Substitutions in a nanobody against a DUF6894 family protein

The target is a DUF6894 family protein from an uncultured Sphingomonas species: MARFYFHLLERGPTFEDHDGIELIDLDAARQQAICSASAVIGAELESGELCVGCRVDITNIAGKTFATVPIKETVKIDAGLRD

The starting nanobody, numbered sequentially along its chain, is: QVKLQESGGGLVQPGESLTLSCAVSVRPSSRYNAGWYRQAPGKQREMVASIDVFGMPRYLDSVKGRFTVSRDNTKNTVKLQMNSLKPEDTAIYYCNADVREYYSLNNYWGQGTQVTVSS

Structure prediction before any mutation:
């Protein structure tokens, strides 16, 4: 069990998580970050914008980064054209 | 010029329910964390519930299981469903948000809405 912190990194100031979530391990934290990234994508598509370069960072309370989940990894973006 | 507008307060009997709503006047592309705070006469303002940019809710222990916070991204509205209301829930309820504005996160408060649970 550890407390993991989930931050949204984008162009501009970071939305920092000051509360964290108690989770069993880093695998659980990575799954939570995927869910969090998917929620952001849903909101972005309603506004007609999508930040493909945005990410969710997983840290401890001291700010050490354990993993990064790019938002684009939670969706498959298909160009729709052949090479 | 972000503005927060609360509504839905009122006078109810113990055990009844109310839904508070907060309209967050932001551009469609704006991101924000939001929350509900309350202040009873003679007491300090306290956080009741929050919902972050990911949609993750958090609650004050004394309201957990009775209150539910949610957000509607199409209307930029944050709601607080208050069930099983008790006299100690009587307070002015305020909406608060940290809104992303280019290079800053700016904090905003609403004017408040009165919730009174008769004793």
């Amino acid at each position: 069990m550890a407390r993991f912190y989930f931050h949204l990194l984008e162009r501009g100031p970071t939305f920092e998580d000051h509360d964290g979530i108690e989770l069993i391990d880093l695998d659980a934290a990575r799954q939570q970050a995927i869910c969090s990234a998917s929620a952001v994508i849903g909101a972005e598509l309603e506004s007609g914008e999508l930040c493909v370069g945005c990410r969710v960072d997983i840290t401890n309370i001291a700010g050490k980064t354990f993993a990064t989940v790019p938002i684009k990894e939670t969706v498959k973006i298909d160009a729709g054209l052949r090479d | 010029q972000v503005k927060l507008q609360e509504s839905g307060g009122g006078l109810v009997q113990p055990g009844e329910s109310l839904t508070l709503s907060c309209a967050v006047s932001v551009r469609p592309s704006s991101r924000y964390n939001a929350g509900w705070y309350r202040q009873a006469p003679g007491k300090q303002r306290e956080m009741v519930a929050s919902i972050d940019v990911f949609g993750m809710p958090r609650y004050l222990d004394s309201v957990k299981g009775r209150f539910t916070v949610s957000r509607d991204n199409t209307k930029n509205t944050v709601k607080l469903q208050m069930n099983s209301l008790k006299p100690e829930d009587t307070a002015i309820y305020y909406c608060n948000a940290d809104v992303r504005e280019y290079y800053s996160l700016n904090n905003y408060w609403g004017q408040g809405t009165q919730v009174t649970v008769s004793s």

Nothing here has been measured, and every structure and effect on binding is a model's prediction.

The first step, p.Phe54Thr in the binder's CDR2, is expected to hurt badly. Phe54 lies between the target's strand residues Phe6, Leu8 and Val56 and its helical Ser36 and Val40. With threonine, the model cannot place the nanobody reliably, probably because a small polar side chain leaves this largely hydrophobic pocket unfilled. The starting design remains the parent sequence.

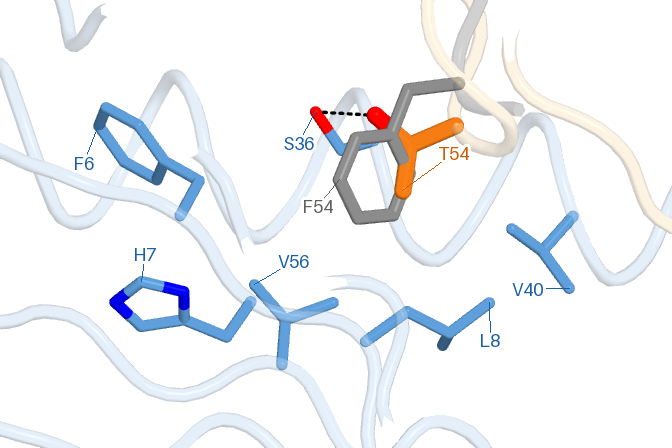
The p.Phe54Thr site, with the old side chain in gray, the new one in orange, and target residues including Phe6, Leu8 and Val40 in blue. Only one of the repeated predictions is pictured each time, with dashes for its possible hydrogen bonds; the text follows the consensus of the predictions, so the two can differ.

Pairing p.Arg58Ile in CDR2 with p.Asp98Glu in CDR3 is also expected to hurt severely. Binder Arg58 forms a salt bridge with target Asp19 and a hydrogen bond to the Gly20 backbone, whereas binder Asp98 only grazes target Phe15. The variant has no dependable orientation in the model. Losing the arginine's polar contacts is the likelier cause, but the two effects cannot be separated, and neither substitution is kept.

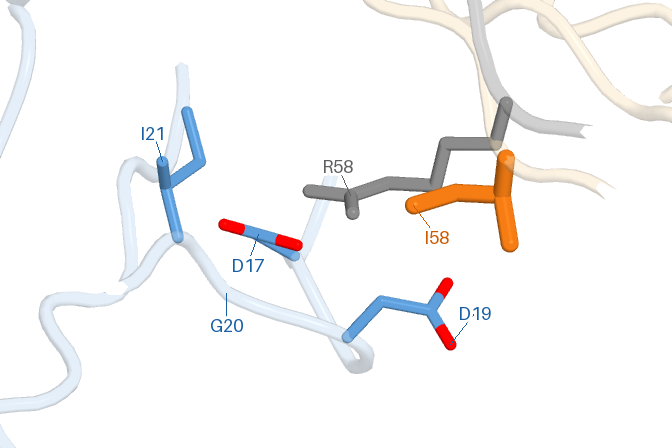
The p.Arg58Ile substitution beside target Asp17, Asp19, Gly20 and Ile21.

Next comes p.Gly55Phe in CDR2, which is expected to help. Glycine makes no consistent contact, while the new ring rests against Ala43 on a target helix. It plausibly buries extra nonpolar surface, and it becomes part of the parent sequence.

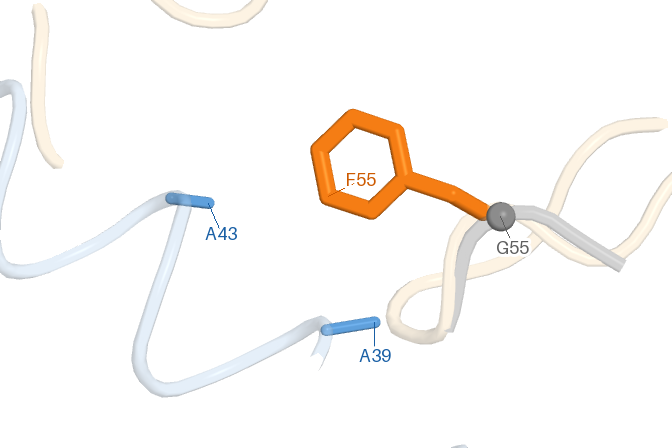
The p.Gly55Phe substitution with target Ala39 and Ala43.

On this background, p.Asp98Val in CDR3 is expected to make little difference. Valine, like aspartate, only brushes target Phe15, so the charge here seems to matter little to the interface. Asp98 stays.

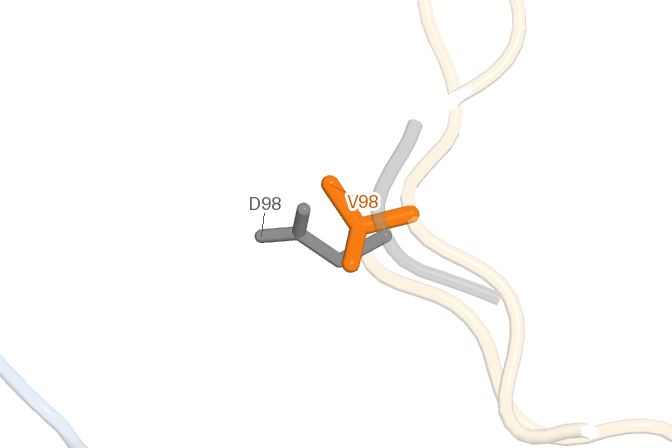
The p.Asp98Val site, with no target residue near enough to draw.

Another CDR3 substitution, p.Ser104Thr, leaves predicted binding about where it was. Both side chains sit at the fringe of target Pro13, and threonine's extra methyl group finds no new partner. The parent sequence is unchanged.

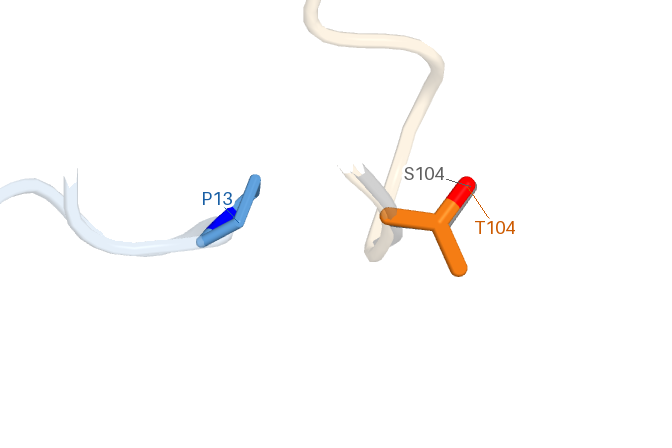
The p.Ser104Thr substitution near target Pro13.

Combining p.Arg100Lys with p.Ser104Thr, both in CDR3, is expected to help. Lysine preserves the salt bridge to target Glu10 and the contacts with Pro13 and Phe15. It also makes a hydrogen bond to the target's Arg11 backbone, which arginine makes in the starting design but not in the parent sequence. Binder Arg31 gains contact with target Leu8. Thr104 remains peripheral and is neutral alone, so lysine is the probable source of the gain. Both substitutions are carried forward.

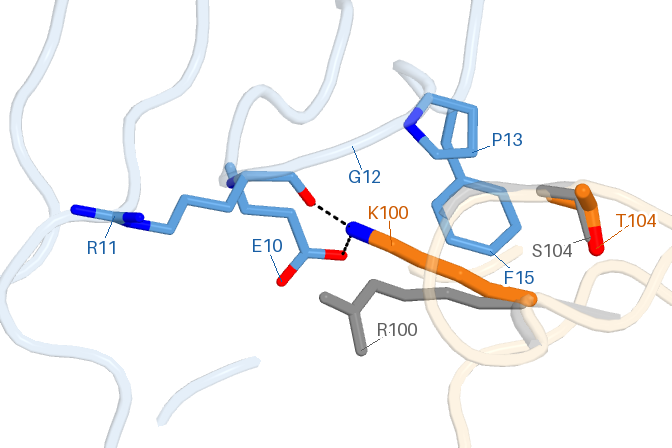
The p.Arg100Lys and p.Ser104Thr substitutions along target Glu10 to Pro13 and Phe15.

In CDR2, p.Phe55Gly together with p.Arg58His is expected to hurt. Glycine gives up the contact with target Ala43. Histidine still touches target Asp19, but without the salt bridge or the hydrogen bond to Gly20, and binder Ser29 no longer lies against target Glu49. Either substitution could contribute, and both are dropped.

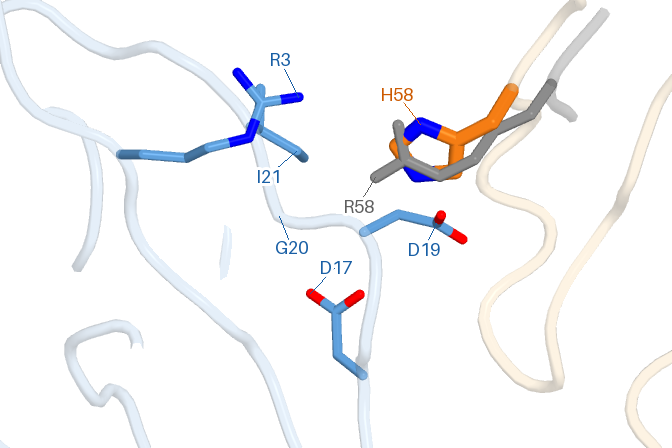
The p.Arg58His substitution among target Arg3, Asp19 and Gly20.

With p.Arg27Tyr in CDR1 and p.Met56Leu in CDR2, little net change is expected. Tyrosine forfeits a salt bridge to target Glu49, while leucine settles against target Ile21, which methionine only skims. The effects may cancel, or both may be small. Neither substitution is adopted.

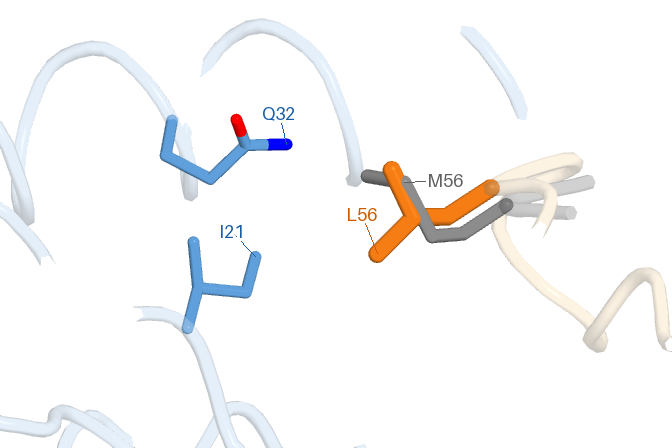
The p.Met56Leu substitution beside target Ile21 and Gln32.

Taken alone, p.Arg58Trp is expected to hurt a great deal. Tryptophan lies against target Asp19 but supplies neither the salt bridge nor the bond to Gly20, and binder Arg31 slips away from target Leu8. Removing the charge relieves a likely repulsion from the target's Arg3, yet arginine's polar contacts appear to matter much more. Arg58 is retained.

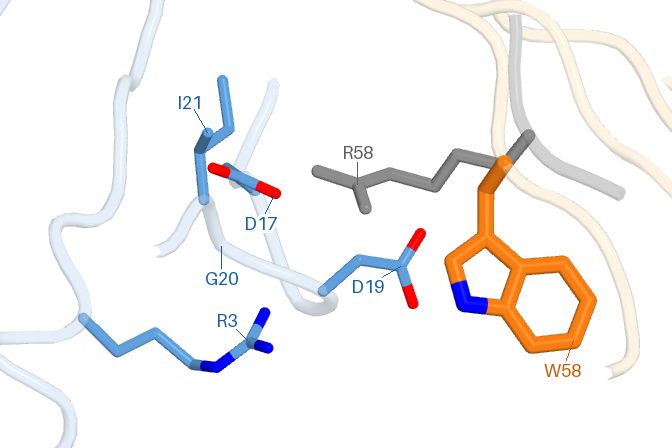
The p.Arg58Trp substitution with target Arg3, Asp19 and Gly20.

The step joining p.Ser29Gly in CDR1 to p.Lys100Arg is expected to hurt. Glycine loses serine's hydrogen bond to target Glu49, and arginine keeps the bridge to target Glu10 but not the bond to the Arg11 backbone. Binder Arg31 and Thr74 also lose contact with target Leu8 and Glu46, respectively. The result fits a preference for lysine at 100, though either change may be responsible, and the parent sequence stands.

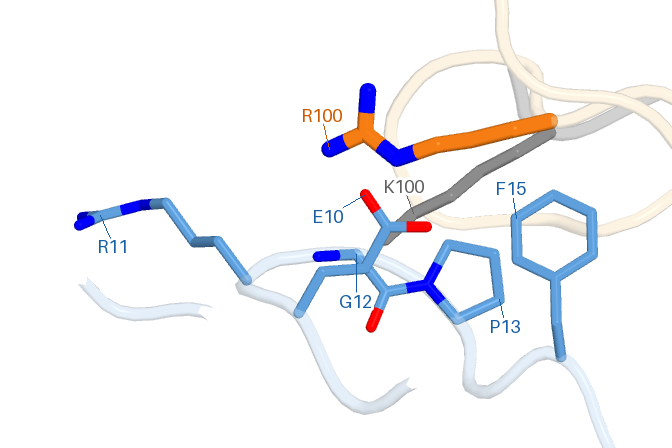
The p.Lys100Arg substitution near target Glu10, Arg11 and Phe15.

At the same CDR3 position, p.Lys100Ile is expected to hurt severely, and it is not kept. The model no longer settles on a complex. A short, branched hydrocarbon can neither pair with target Glu10 nor donate a hydrogen bond, which suggests that this target loop needs a long, positively charged partner.

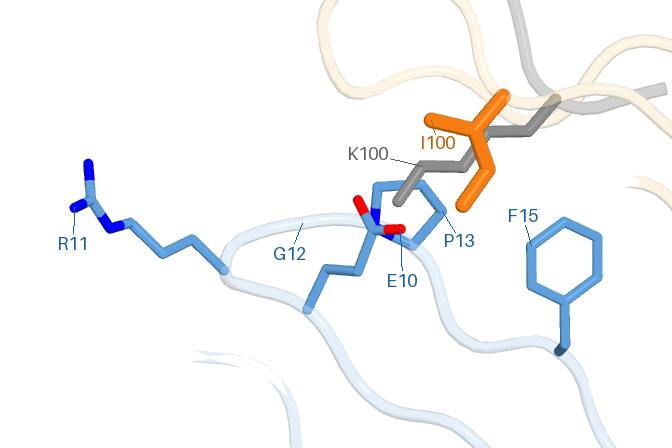
The p.Lys100Ile substitution facing target Glu10 to Pro13 and Phe15.

In CDR1, p.Tyr32Met is expected to be roughly neutral. Either side chain makes only glancing contact with target Phe15. Binder Asn73 gains a hydrogen bond to the target's Ala43 backbone, and binder Arg58 is no longer close to target Arg3, but no clear benefit follows. Tyr32 stays.

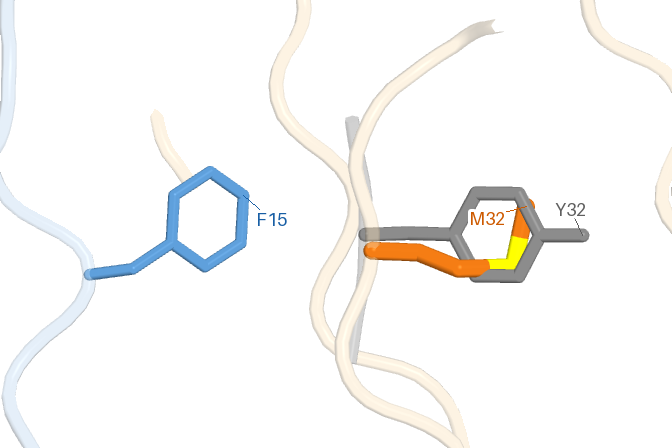
The p.Tyr32Met substitution near target Phe15.

Together, p.Arg27Gly and p.Leu105Arg are expected to hurt badly. Glycine loses the salt bridge to target Glu49, and binder Ser29 stops resting against that residue. In CDR3, Arg105 keeps leucine's contacts with target Pro13 and Phe15 and even adds a hydrogen bond to the Thr14 backbone. The contacts do not fully explain so large a loss, though a charge on this nonpolar patch or a looser CDR1 might. Both substitutions are discarded.

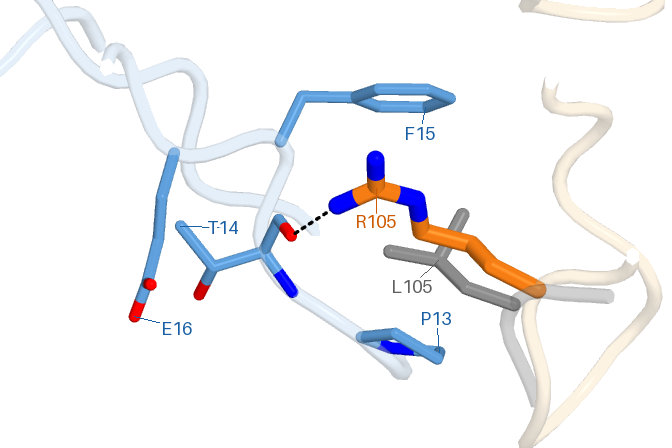
The p.Leu105Arg substitution along target Pro13 to Glu16.

The combination of p.Arg27Tyr and p.Leu105Tyr is likewise expected to hurt greatly. The bridge to target Glu49 goes, and Tyr105 reaches target Pro13 but not Phe15. Closer contact of binder Met56 with target Ile21 and Gln32 does not compensate. Because binder Tyr27 is tolerated alongside Leu56, suspicion falls mainly on position 105, though no variant isolates it. The parent sequence is kept.

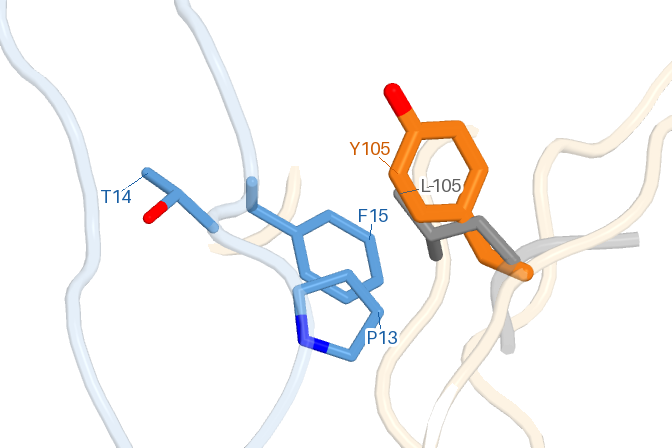
The p.Leu105Tyr substitution with target Pro13, Thr14 and Phe15.

Introducing p.Arg31His in CDR1 with p.Leu105Ile is expected to neither help nor hurt. Histidine replaces the salt bridges to target Glu10 and Glu44 with hydrogen bonds and stays against Leu8 and Phe15. Isoleucine preserves both of leucine's contacts. Each seems an adequate stand-in, but neither is carried forward.

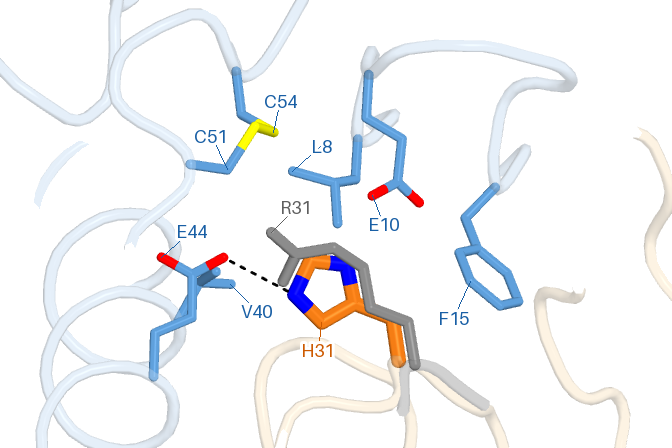
The p.Arg31His substitution among target Leu8, Glu10, Phe15 and Glu44.

The pair p.Arg31Lys and p.Tyr102Glu is expected to help. Lysine bridges target Glu10 and Glu44 just as arginine does, Glu102 in CDR3 only skirts target Gly12 and Pro13, and binder Phe54 loses a contact with target His7. These contacts do not explain the gain, and neither substitution can be credited alone. Both enter the parent sequence.

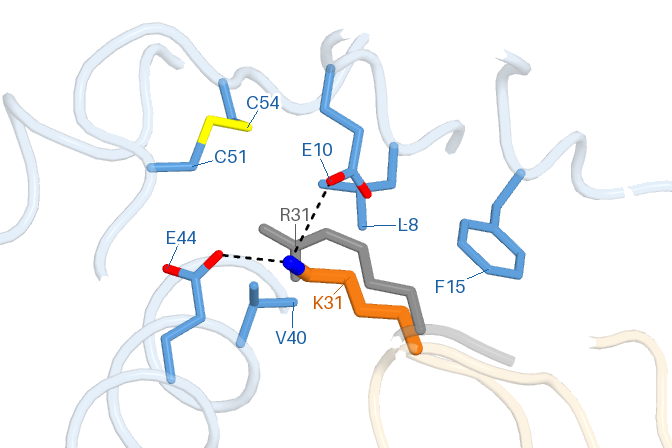
The p.Arg31Lys substitution with target Leu8, Glu10, Phe15 and Glu44.

Making p.Phe54Val and p.Leu105Asn together is expected to hurt severely. Valine no longer reaches target Phe6 or Val56, and asparagine has no lasting contact. Binder Lys31 and Asn33 also lose some packing against the target. A new hydrogen bond from the valine's backbone to target Ser36 and extra helix contacts from binder Phe55 apparently cannot make up for two weakened hydrophobic sites, and the pair is dropped.

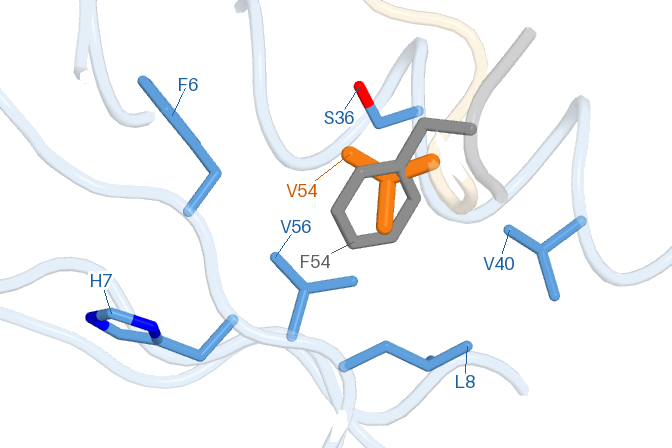
The p.Phe54Val substitution among target Phe6, Leu8, Ser36, Val40 and Val56.

With p.Pro28Ser in CDR1 and p.Val53Ile in CDR2, the step is expected to hurt. Position 28 still grazes target Ser47 and position 53 still meets target Leu8 and Phe15, so the contacts offer no explanation. Lost proline rigidity or crowding by isoleucine is possible. Neither substitution is kept.

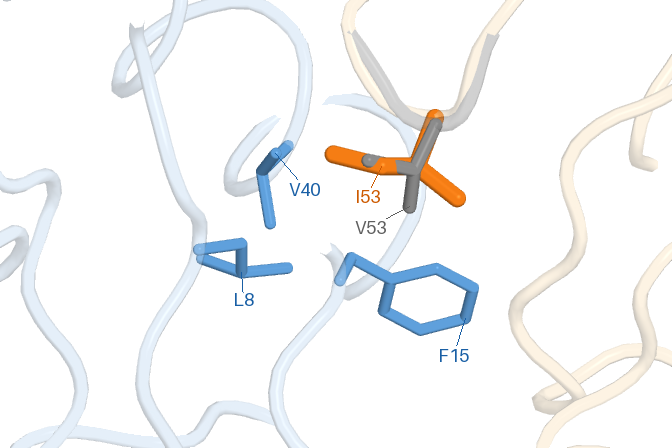
The p.Val53Ile substitution beside target Leu8, Phe15 and Val40.

Combining p.Lys31Arg with p.Glu102Asp is expected to hurt. Both positions keep their charges and partners, although binder Lys100 loses a hydrogen bond to the target's Pro13 backbone. Side-chain length may matter at either site, and the parent sequence keeps Lys31 and Glu102.

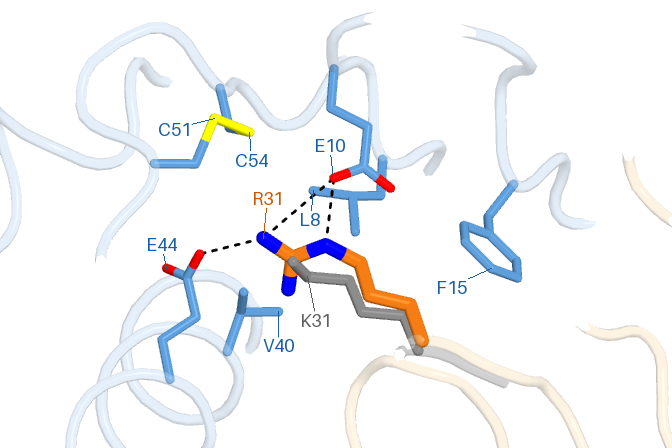
The p.Lys31Arg substitution near target Leu8, Glu10, Phe15 and Glu44.

The best design carries p.Arg31Lys, p.Gly55Phe, p.Arg100Lys, p.Tyr102Glu and p.Ser104Thr. It is predicted to be far better than the start, with a confidently modelled interface. Its sequence is: QVKLQESGGGLVQPGESLTLSCAVSVRPSSKYNAGWYRQAPGKQREMVASIDVFFMPRYLDSVKGRFTVSRDNTKNTVKLQMNSLKPEDTAIYYCNADVKEEYTLNNYWGQGTQVTVSS

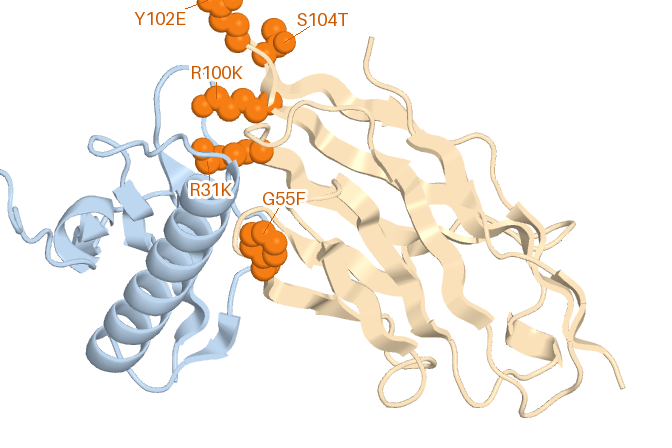
The final complex, with the target in pale blue, the binder in pale orange and the side chains that differ from the start as orange spheres.

Against this target, the predictions favor a hydrophobic center flanked by positive charges. Binder Phe54 fills the pocket around target Phe6, Leu8 and Val40, while binder Val53 sits beside it and Phe55 covers target Ala43. Binder position 105 suits leucine or isoleucine against target Pro13 and Phe15. The target's acidic residues are best met by binder Arg58 at Asp19, Lys100 at Glu10, and Lys31 between Glu10 and Glu44, the last favored in company with binder Glu102. Binder Ser29 adds a hydrogen bond to target Glu49.

The predictions argue against shrinking the binder's Phe54, removing the charge at 58 or 100 and, on evidence from paired substitutions only, putting a polar or charged residue at 105. The single changes tried at the binder's peripheral positions 32, 98 and 104 offer little.